A tyrosine on a β-strand of the target lay in the middle of this site, offering both a flat ring and a hydroxyl. To one side, the sheet mixed aliphatic and polar residues with a few acidic ones; to the other, a short helix presented a leucine and a glutamate. The target was Cas2, a bacterial CRISPR-associated endoribonuclease, and the binder was a nanobody.

Target sequence: MQVLVIYDVENDRIRSKVANACKDYGLQRIQFSAFRGDLSANRMEELFFRLKKILGVDKGNIQMYPMCEKDLKQARGTES

Starting nanobody: EVQLVESGGGLVQAGGSLRLSCVASGIAVEKHSIAWYRQPPGNERDWVATIFRRNRVYADSVKGRFTVSRDNAKNTLYLQMNSLEPEDTATYYCWDYQSKIWGQGTLVTVSS

Computed backbone of the complex, before any changes:
Amino acid sequence: MQVLVIYDVENDRIRSKVANACKDYGLQRIQFSAFRGDLSANRMEELFFRLKKILGVDKGNIQMYPMCEKDLKQARGTES
Amino acid sequence: EVQLVESGGGLVQAGGSLRLSCVASGIAVEKHSIAWYRQPPGNERDWVATIFRRNRVYADSVKGRFTVSRDNAKNTLYLQMNSLEPEDTATYYCWDYQSKIWGQGTLVTVSS
């Protein structure tokens, strides 16, 4: 499943942790605050929970989308 | 009820420009993640661009030629398409990730 992660995180340290988590799951950066790659549904869920924990109570928003039309209802997001 | 209504499609020559609009009702566009998709004739809908807060991301095939923007006062998204090529011919749709609603689409035809 092709997945896009796009985020707006103000804290530089937290933003770097978000980027590193995306890289750990094999996603590739496509723009300043966006990553893309192929994940199974289980790996997408695992990454989402990891990103939610990284964001914690820090101000920001993280959105995680499947890119193919057939998968679009599996989109997820978190905001603090 | 959430609605997205696309407009601005039409016939344009290769190398030309066109601006599409996506007018929303039932949501505040600045609070949602919204994408442009396009469906070439006889094909699936392909991702084009997403706008989310201050971030704008583009498919490789349109990067540098297309720009997505938002006018919060008009509750409207725009897709500015420059340097159009025949392969950009498609029906263009808005998609709201939070409400999971499509617009009806607007047809763009790029002739050589």

Every structure here, and every gain, loss or lack of change, was computed rather than measured. Numbering is sequential along each chain and follows no antibody scheme.

At the start, the nanobody's CDR2 lay across the target's sheet around Ile6 and Asp8, while CDR1 and CDR3 met the central tyrosine, Tyr65. The framework residues Tyr37, Arg45, Trp47 and Trp102 covered the target's Met67, Glu69 and Leu72. Each mutant was compared with the best design so far, called the reference.

## Mutant 1: F52L

F52L was predicted to bind far worse. In CDR2, Phe52 had rested against the target's Ile6, Asn61 and Gln63; with leucine, no reliable complex emerged. Leucine kept the hydrophobicity but probably lacked the broad face needed to cover this patch of sheet.

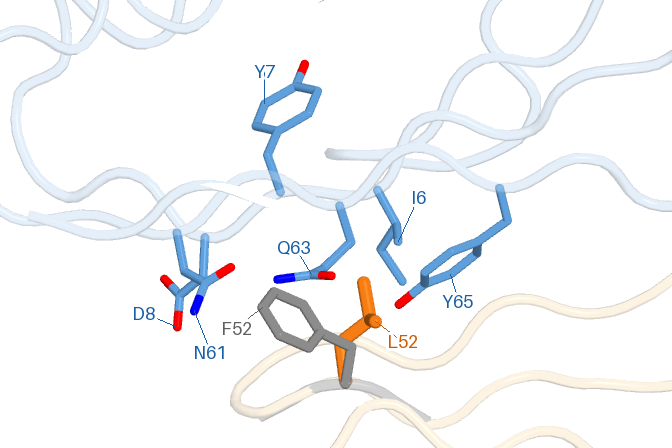
F52L overlaid on the reference complex near target Ile6, Asn61 and Gln63, with the old side chain gray, the new one orange and target residues blue. These views use one predicted model apiece and draw its polar contacts as dashes; the text follows the consensus of the predictions, so the two can differ.

## Mutant 2: F52W

With F52W, predicted binding was about the same. The indole lay against the target's Asn61 and Gln63 and hydrogen-bonded to Asn61, but gave up Ile6. Nearby, the binder's Thr50 picked up Ile6 and its Arg56 backbone bonded to target Gln31, while its Arg53 lost the Asp8 salt bridge and the Asn61 contact. These changes apparently cancelled, and Phe52 stayed.

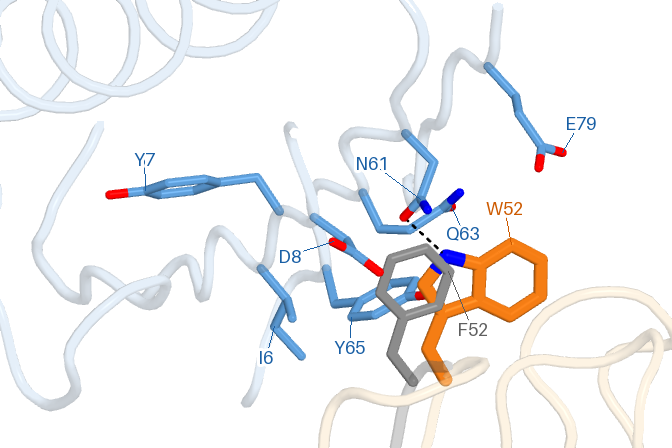
F52W beside target Ile6, Asn61 and Gln63.

## Mutant 3: N55E

N55E, also in CDR2, was predicted to bind better and became the reference. Asn55 had touched the target's Ile6 and hydrogen-bonded to its Tyr7 backbone. Glutamate kept Ile6 but reached the target's Ser33 loop, bonding to the backbone there, so its extra length may have been the advantage.

The binder's Thr50 also gained target Leu4, and its Arg56 backbone bonded to Gln31. In exchange, binder Arg54 lost its salt bridge to Asp8, and Arg53 left Asn61.

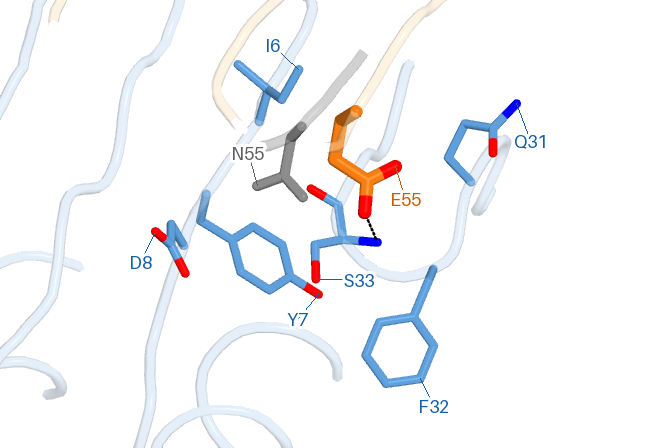
N55E with target Ile6, Tyr7, Gln31 and Ser33.

## Mutant 4: Y58D

Predicted binding was far worse for Y58D, which could not be placed on the target with confidence. Tyr58, in CDR2, had only grazed the target's Arg36, so its contacts did not explain the loss. The ring may have supported the nanobody's own structure.

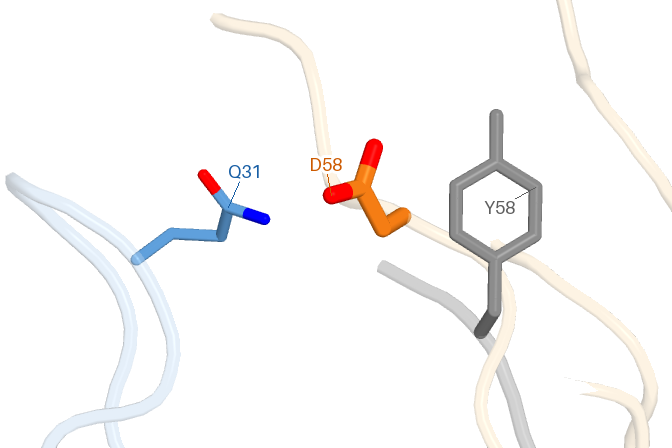
Y58D overlaid on the reference complex near target Gln31.

## Mutant 5: F52I

F52I was predicted to bind far worse, with no dependable binding geometry. In this reference, Phe52 touched the target's Tyr7 as well as Ile6, Asn61 and Gln63. A short, β-branched side chain presumably could not span them.

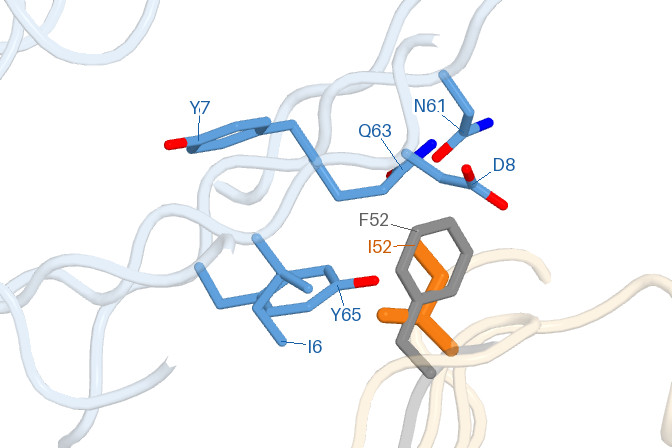
F52I among target Ile6, Tyr7, Asn61 and Gln63.

## Mutant 6: Y97D

For Y97D, in CDR3, the prediction was far worse binding and an uncertain complex. Tyr97 had lain against the target's Tyr65 and Leu72. Aspartate removed the ring and would have brought a charge to a largely nonpolar surface, where shedding water is costly.

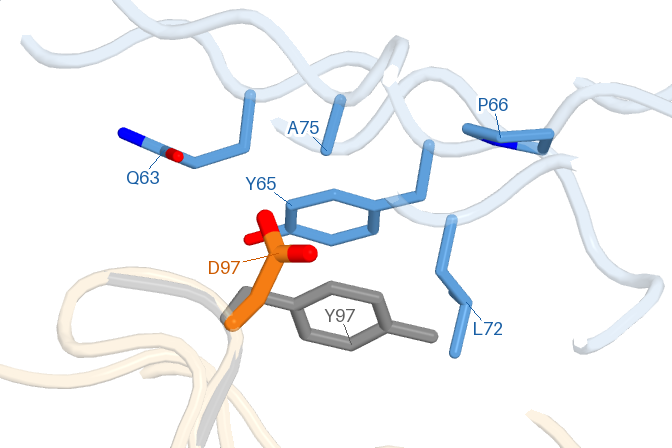
Y97D overlaid on the reference complex near target Tyr65 and Leu72.

## Mutant 7: F52M

F52M was predicted to bind far worse and gave no convincing complex. Methionine is long and nonpolar, but a flexible chain was evidently a poor substitute for a rigid ring over the target's Ile6, Tyr7, Asn61 and Gln63.

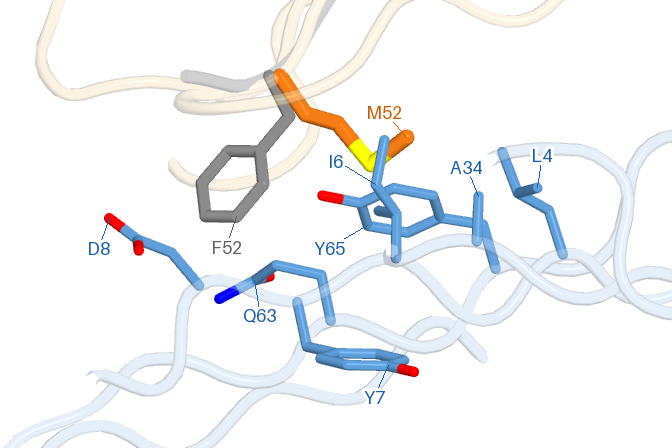
F52M overlaid on the reference complex near target Ile6, Tyr7 and Gln63.

## Mutant 8: F52H

Predicted binding was far worse with F52H, whose placement was unreliable. Histidine retained a flat ring, but a smaller and more polar one, probably ill suited to covering the target's Ile6.

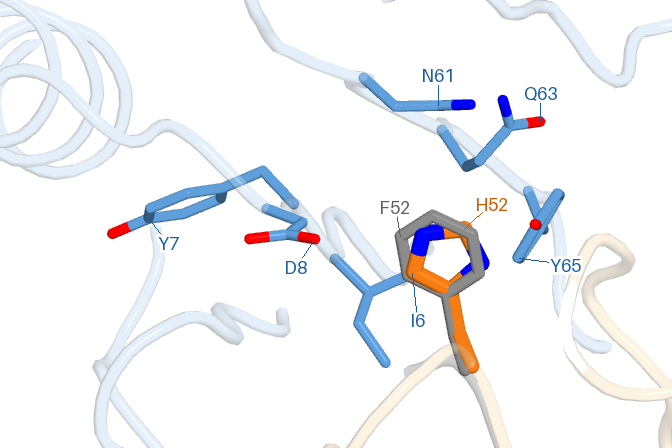
F52H overlaid on the reference complex near target Ile6, Asn61 and Gln63.

## Mutant 9: S33N

S33N, in CDR1, was predicted to bind far worse, and no trustworthy complex formed. The binder's Ser33 had sat against the target's Tyr65 and hydrogen-bonded to it. Asparagine can also make hydrogen bonds, but its amide extends farther and may not have fitted.

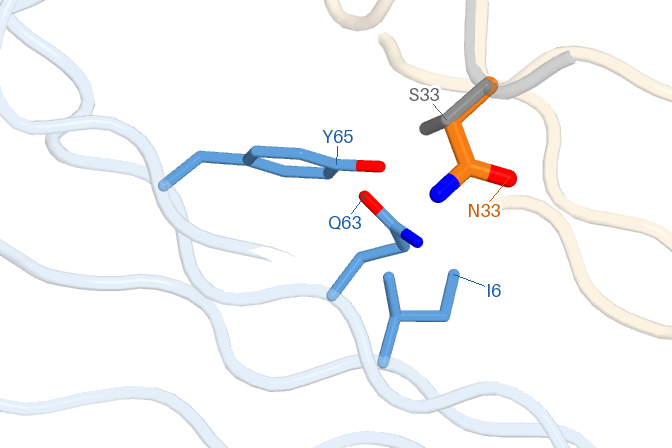
S33N overlaid on the reference complex near target Gln63 and Tyr65.

## Mutant 10: F52Y

F52Y was predicted to bind far worse, without a well-defined complex, although it added only a hydroxyl. The ring's tip may have had no room or partner for that group among the target's Ile6, Tyr7, Asn61 and Gln63. Tryptophan, tolerated in the starting background, differs in shape and had found a partner for its polar group.

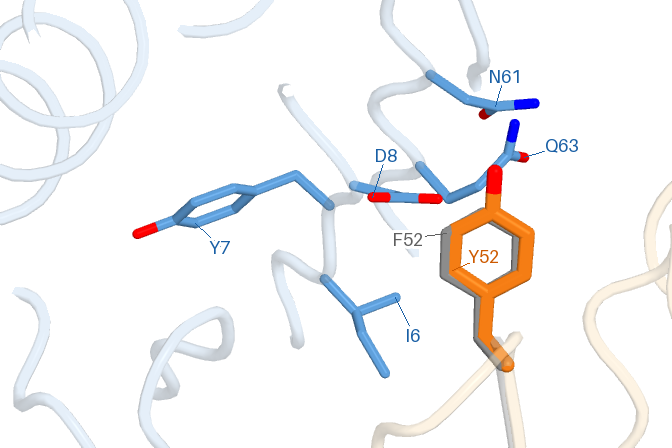
F52Y overlaid on the reference complex near target Ile6, Tyr7, Asn61 and Gln63.

## Mutant 11: A59Q

A59Q left predicted binding essentially unchanged. Both alanine and glutamine merely brushed the target's Arg36, suggesting that this edge of CDR2 had space to spare and little to gain. Alanine was retained.

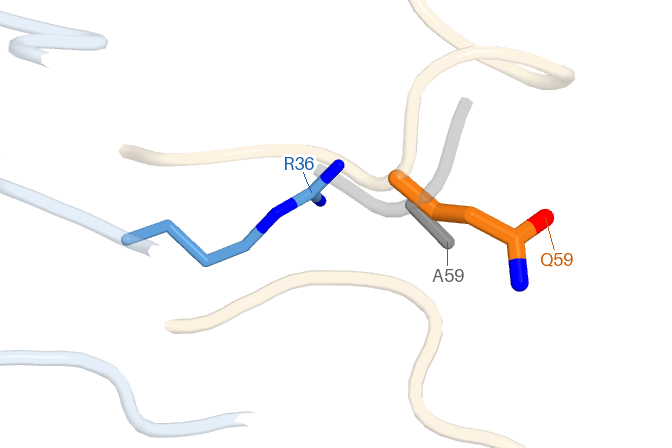
A59Q near target Arg36.

## Mutant 12: R53K

R53K was predicted to bind about as well as the reference and was not adopted. Arg53, in CDR2, had formed salt bridges with the target's Asp8 and Glu79; lysine kept only the packing against Asp8. A long, positive side chain near these acids may have sufficed without precise pairing.

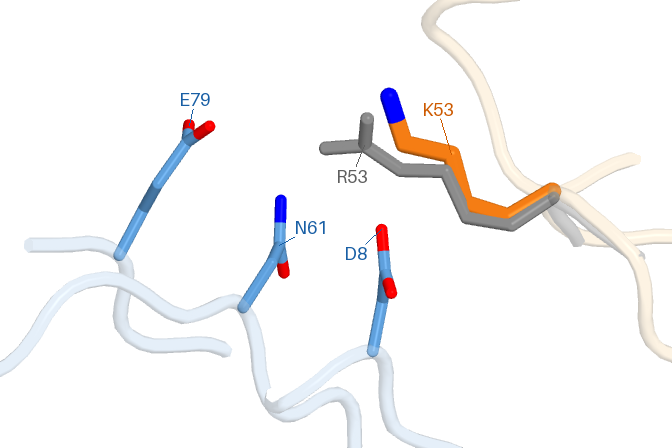
R53K with target Asp8, Asn61 and Glu79.

## Mutant 13: S33T

S33T was predicted to bind far better and became the reference. Threonine preserved serine's hydrogen bond and packing with the target's Tyr65, adding a methyl group that may have filled space or steadied the hydroxyl. Elsewhere, the binder's Tyr97 gained a hydrogen bond to the target's Pro66 backbone, its Trp47 met Arg36, and its Arg53 returned to Asn61, suggesting a closer overall fit.

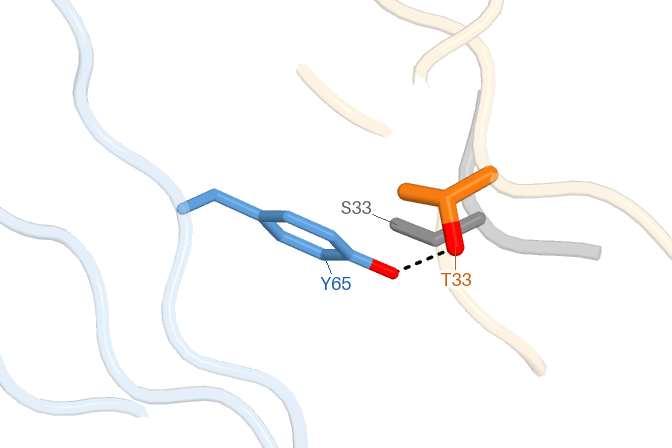
S33T beside target Tyr65.

## Mutant 14: R53S

With R53S, the nanobody was predicted to bind worse. Serine still touched the target's Asp8 and hydrogen-bonded to it, but lost the Asn61 contact and the salt bridges to Asp8 and Glu79. Since lysine had lost those bridges without penalty, the missing charge or length was the likelier cause.

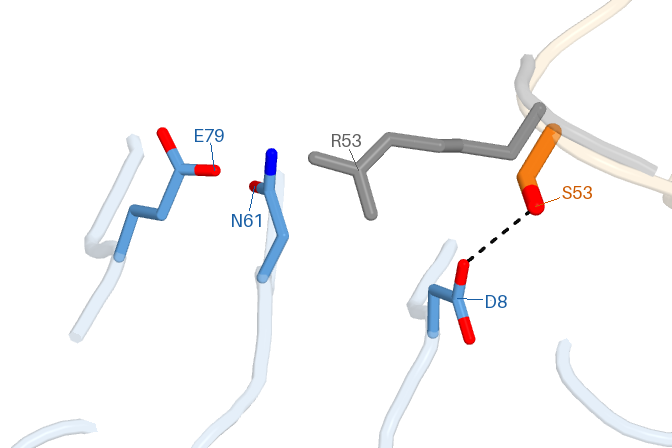
R53S with target Asp8, Asn61 and Glu79.

## Mutant 15: E55N

The reversion E55N was predicted to bind far worse. Asparagine kept the target's Ile6 and recovered its bond to the Tyr7 backbone, but left the target's Ser33. Glutamate was thus preferred in both backgrounds, plausibly because it reached that loop.

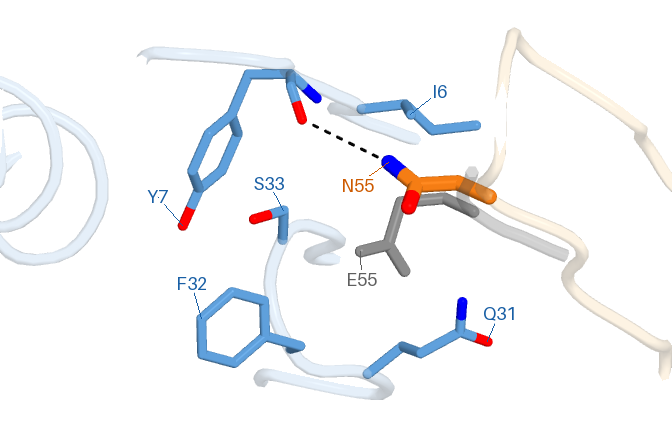
E55N with target Ile6, Tyr7 and Ser33.

## Mutant 16: Y97F

Predicted binding was far worse for Y97F. Phenylalanine still lay against the target's Tyr65 and Leu72 but could not hydrogen-bond to the Pro66 backbone. Because only the hydroxyl had been removed, that bond was probably an important anchor.

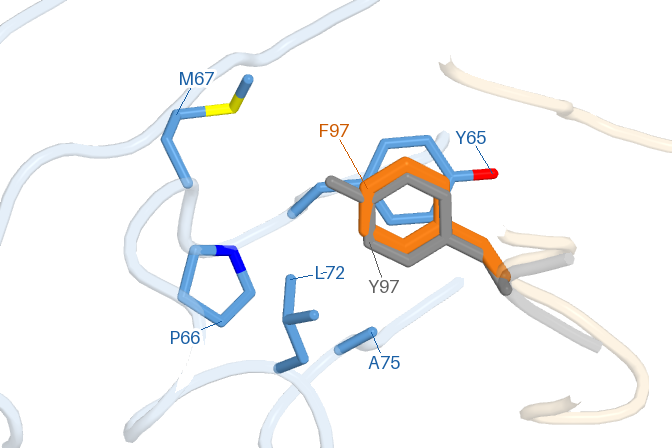
Y97F with target Tyr65, Pro66 and Leu72.

## Mutant 17: Y97S

Y97S was predicted to bind far worse and left the binding mode unresolved. Serine offered a hydroxyl but was presumably too short to reach the target's Pro66 backbone or cover Tyr65 and Leu72. The position seemed to need ring and hydroxyl together.

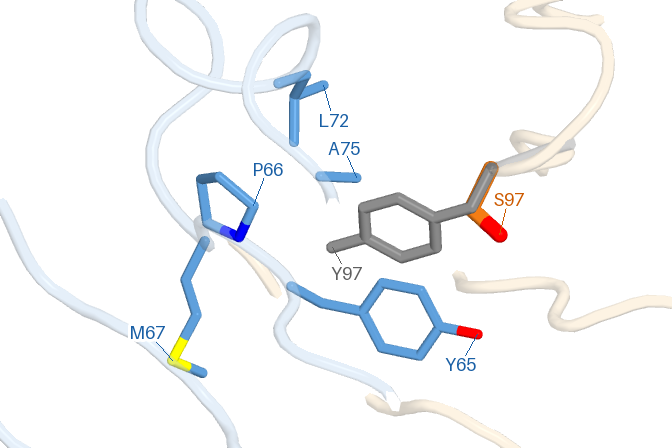
Y97S overlaid on the reference complex near target Tyr65, Pro66 and Leu72.

## Mutant 18: T33R

For T33R, predicted binding was far worse, and no credible complex remained. Threonine had fitted against the target's Tyr65 and hydrogen-bonded to it. Arginine probably crowded a spot that had accepted only small, hydroxyl-bearing residues.

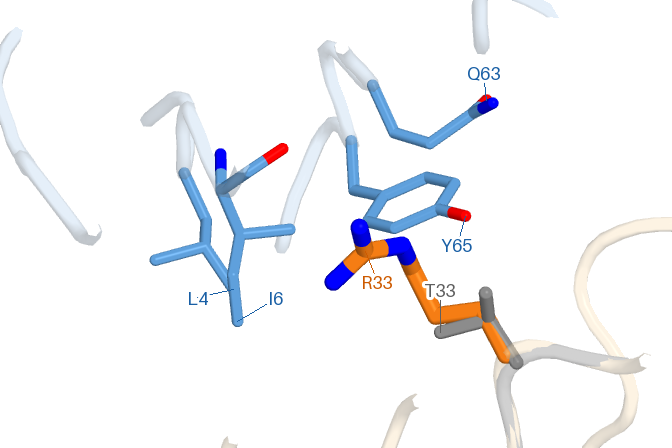
T33R overlaid on the reference complex near target Ile6, Gln63 and Tyr65.

## Mutant 19: V29F

V29F, in CDR1, was predicted to bind better and was kept. Neither valine nor phenylalanine made lasting contact with the target, and the binder's Trp47 and Arg53 lost their contacts with Arg36 and Asn61, respectively. The interface therefore did not explain the gain; the larger ring may have stabilized CDR1 from within.

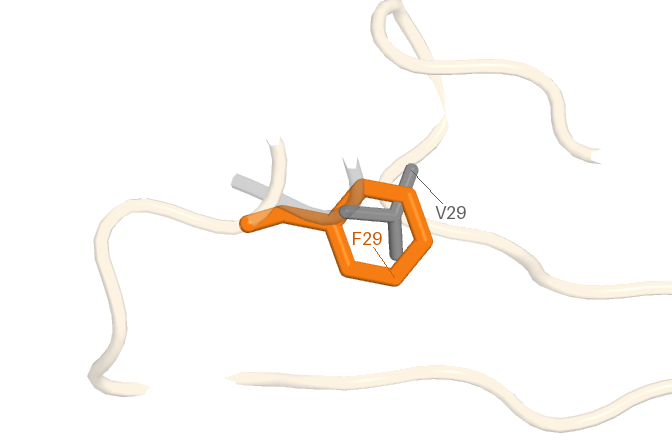
V29F, with no target residue close enough to be drawn.

## The resulting design

The best design combined V29F, S33T and N55E. It was predicted to bind far better than the starting nanobody, with a confidently modelled interface.

Final nanobody: EVQLVESGGGLVQAGGSLRLSCVASGIAFEKHTIAWYRQPPGNERDWVATIFRRERVYADSVKGRFTVSRDNAKNTLYLQMNSLEPEDTATYYCWDYQSKIWGQGTLVTVSS

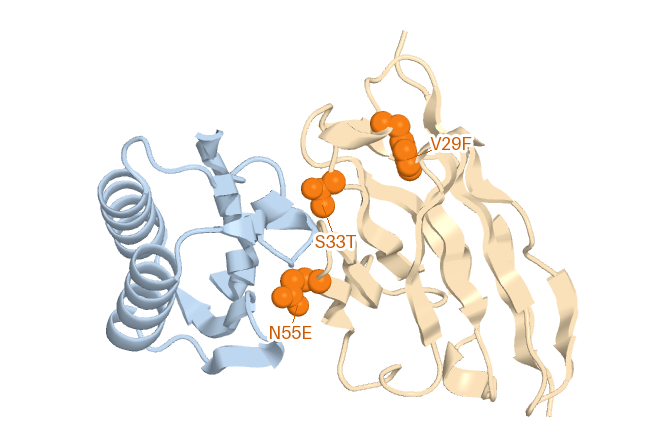
The whole final complex, with the target pale blue, the binder pale orange and the side chains that differ from the start as orange spheres.

## What the target wanted

Around the target's Tyr65, the predictions favored a small hydroxyl-bearing residue at binder position 33, threonine above serine, and a tyrosine at 97 that also reached the Pro66 backbone. Over the target's Ile6, Asn61 and Gln63, they favored a large, mostly nonpolar aromatic at 52: phenylalanine, with tryptophan about equal where tested. They also favored glutamate at 55, reaching the target's Ser33 loop, and arginine or lysine at 53, near Asp8. Tyr58 and Phe29 were preferred despite little or no target contact. The framework contacts with the target's Met67, Glu69 and Leu72 persisted but were never tested by substitution.

The predictions argued against aliphatic residues, histidine or tyrosine at 52, longer side chains at 33, and loss of either ring or hydroxyl at 97. Serine at 53, asparagine at 55 and aspartate at 58 were also disfavored. At 33, 52 and 97, a single methyl or hydroxyl was enough to change predicted binding greatly.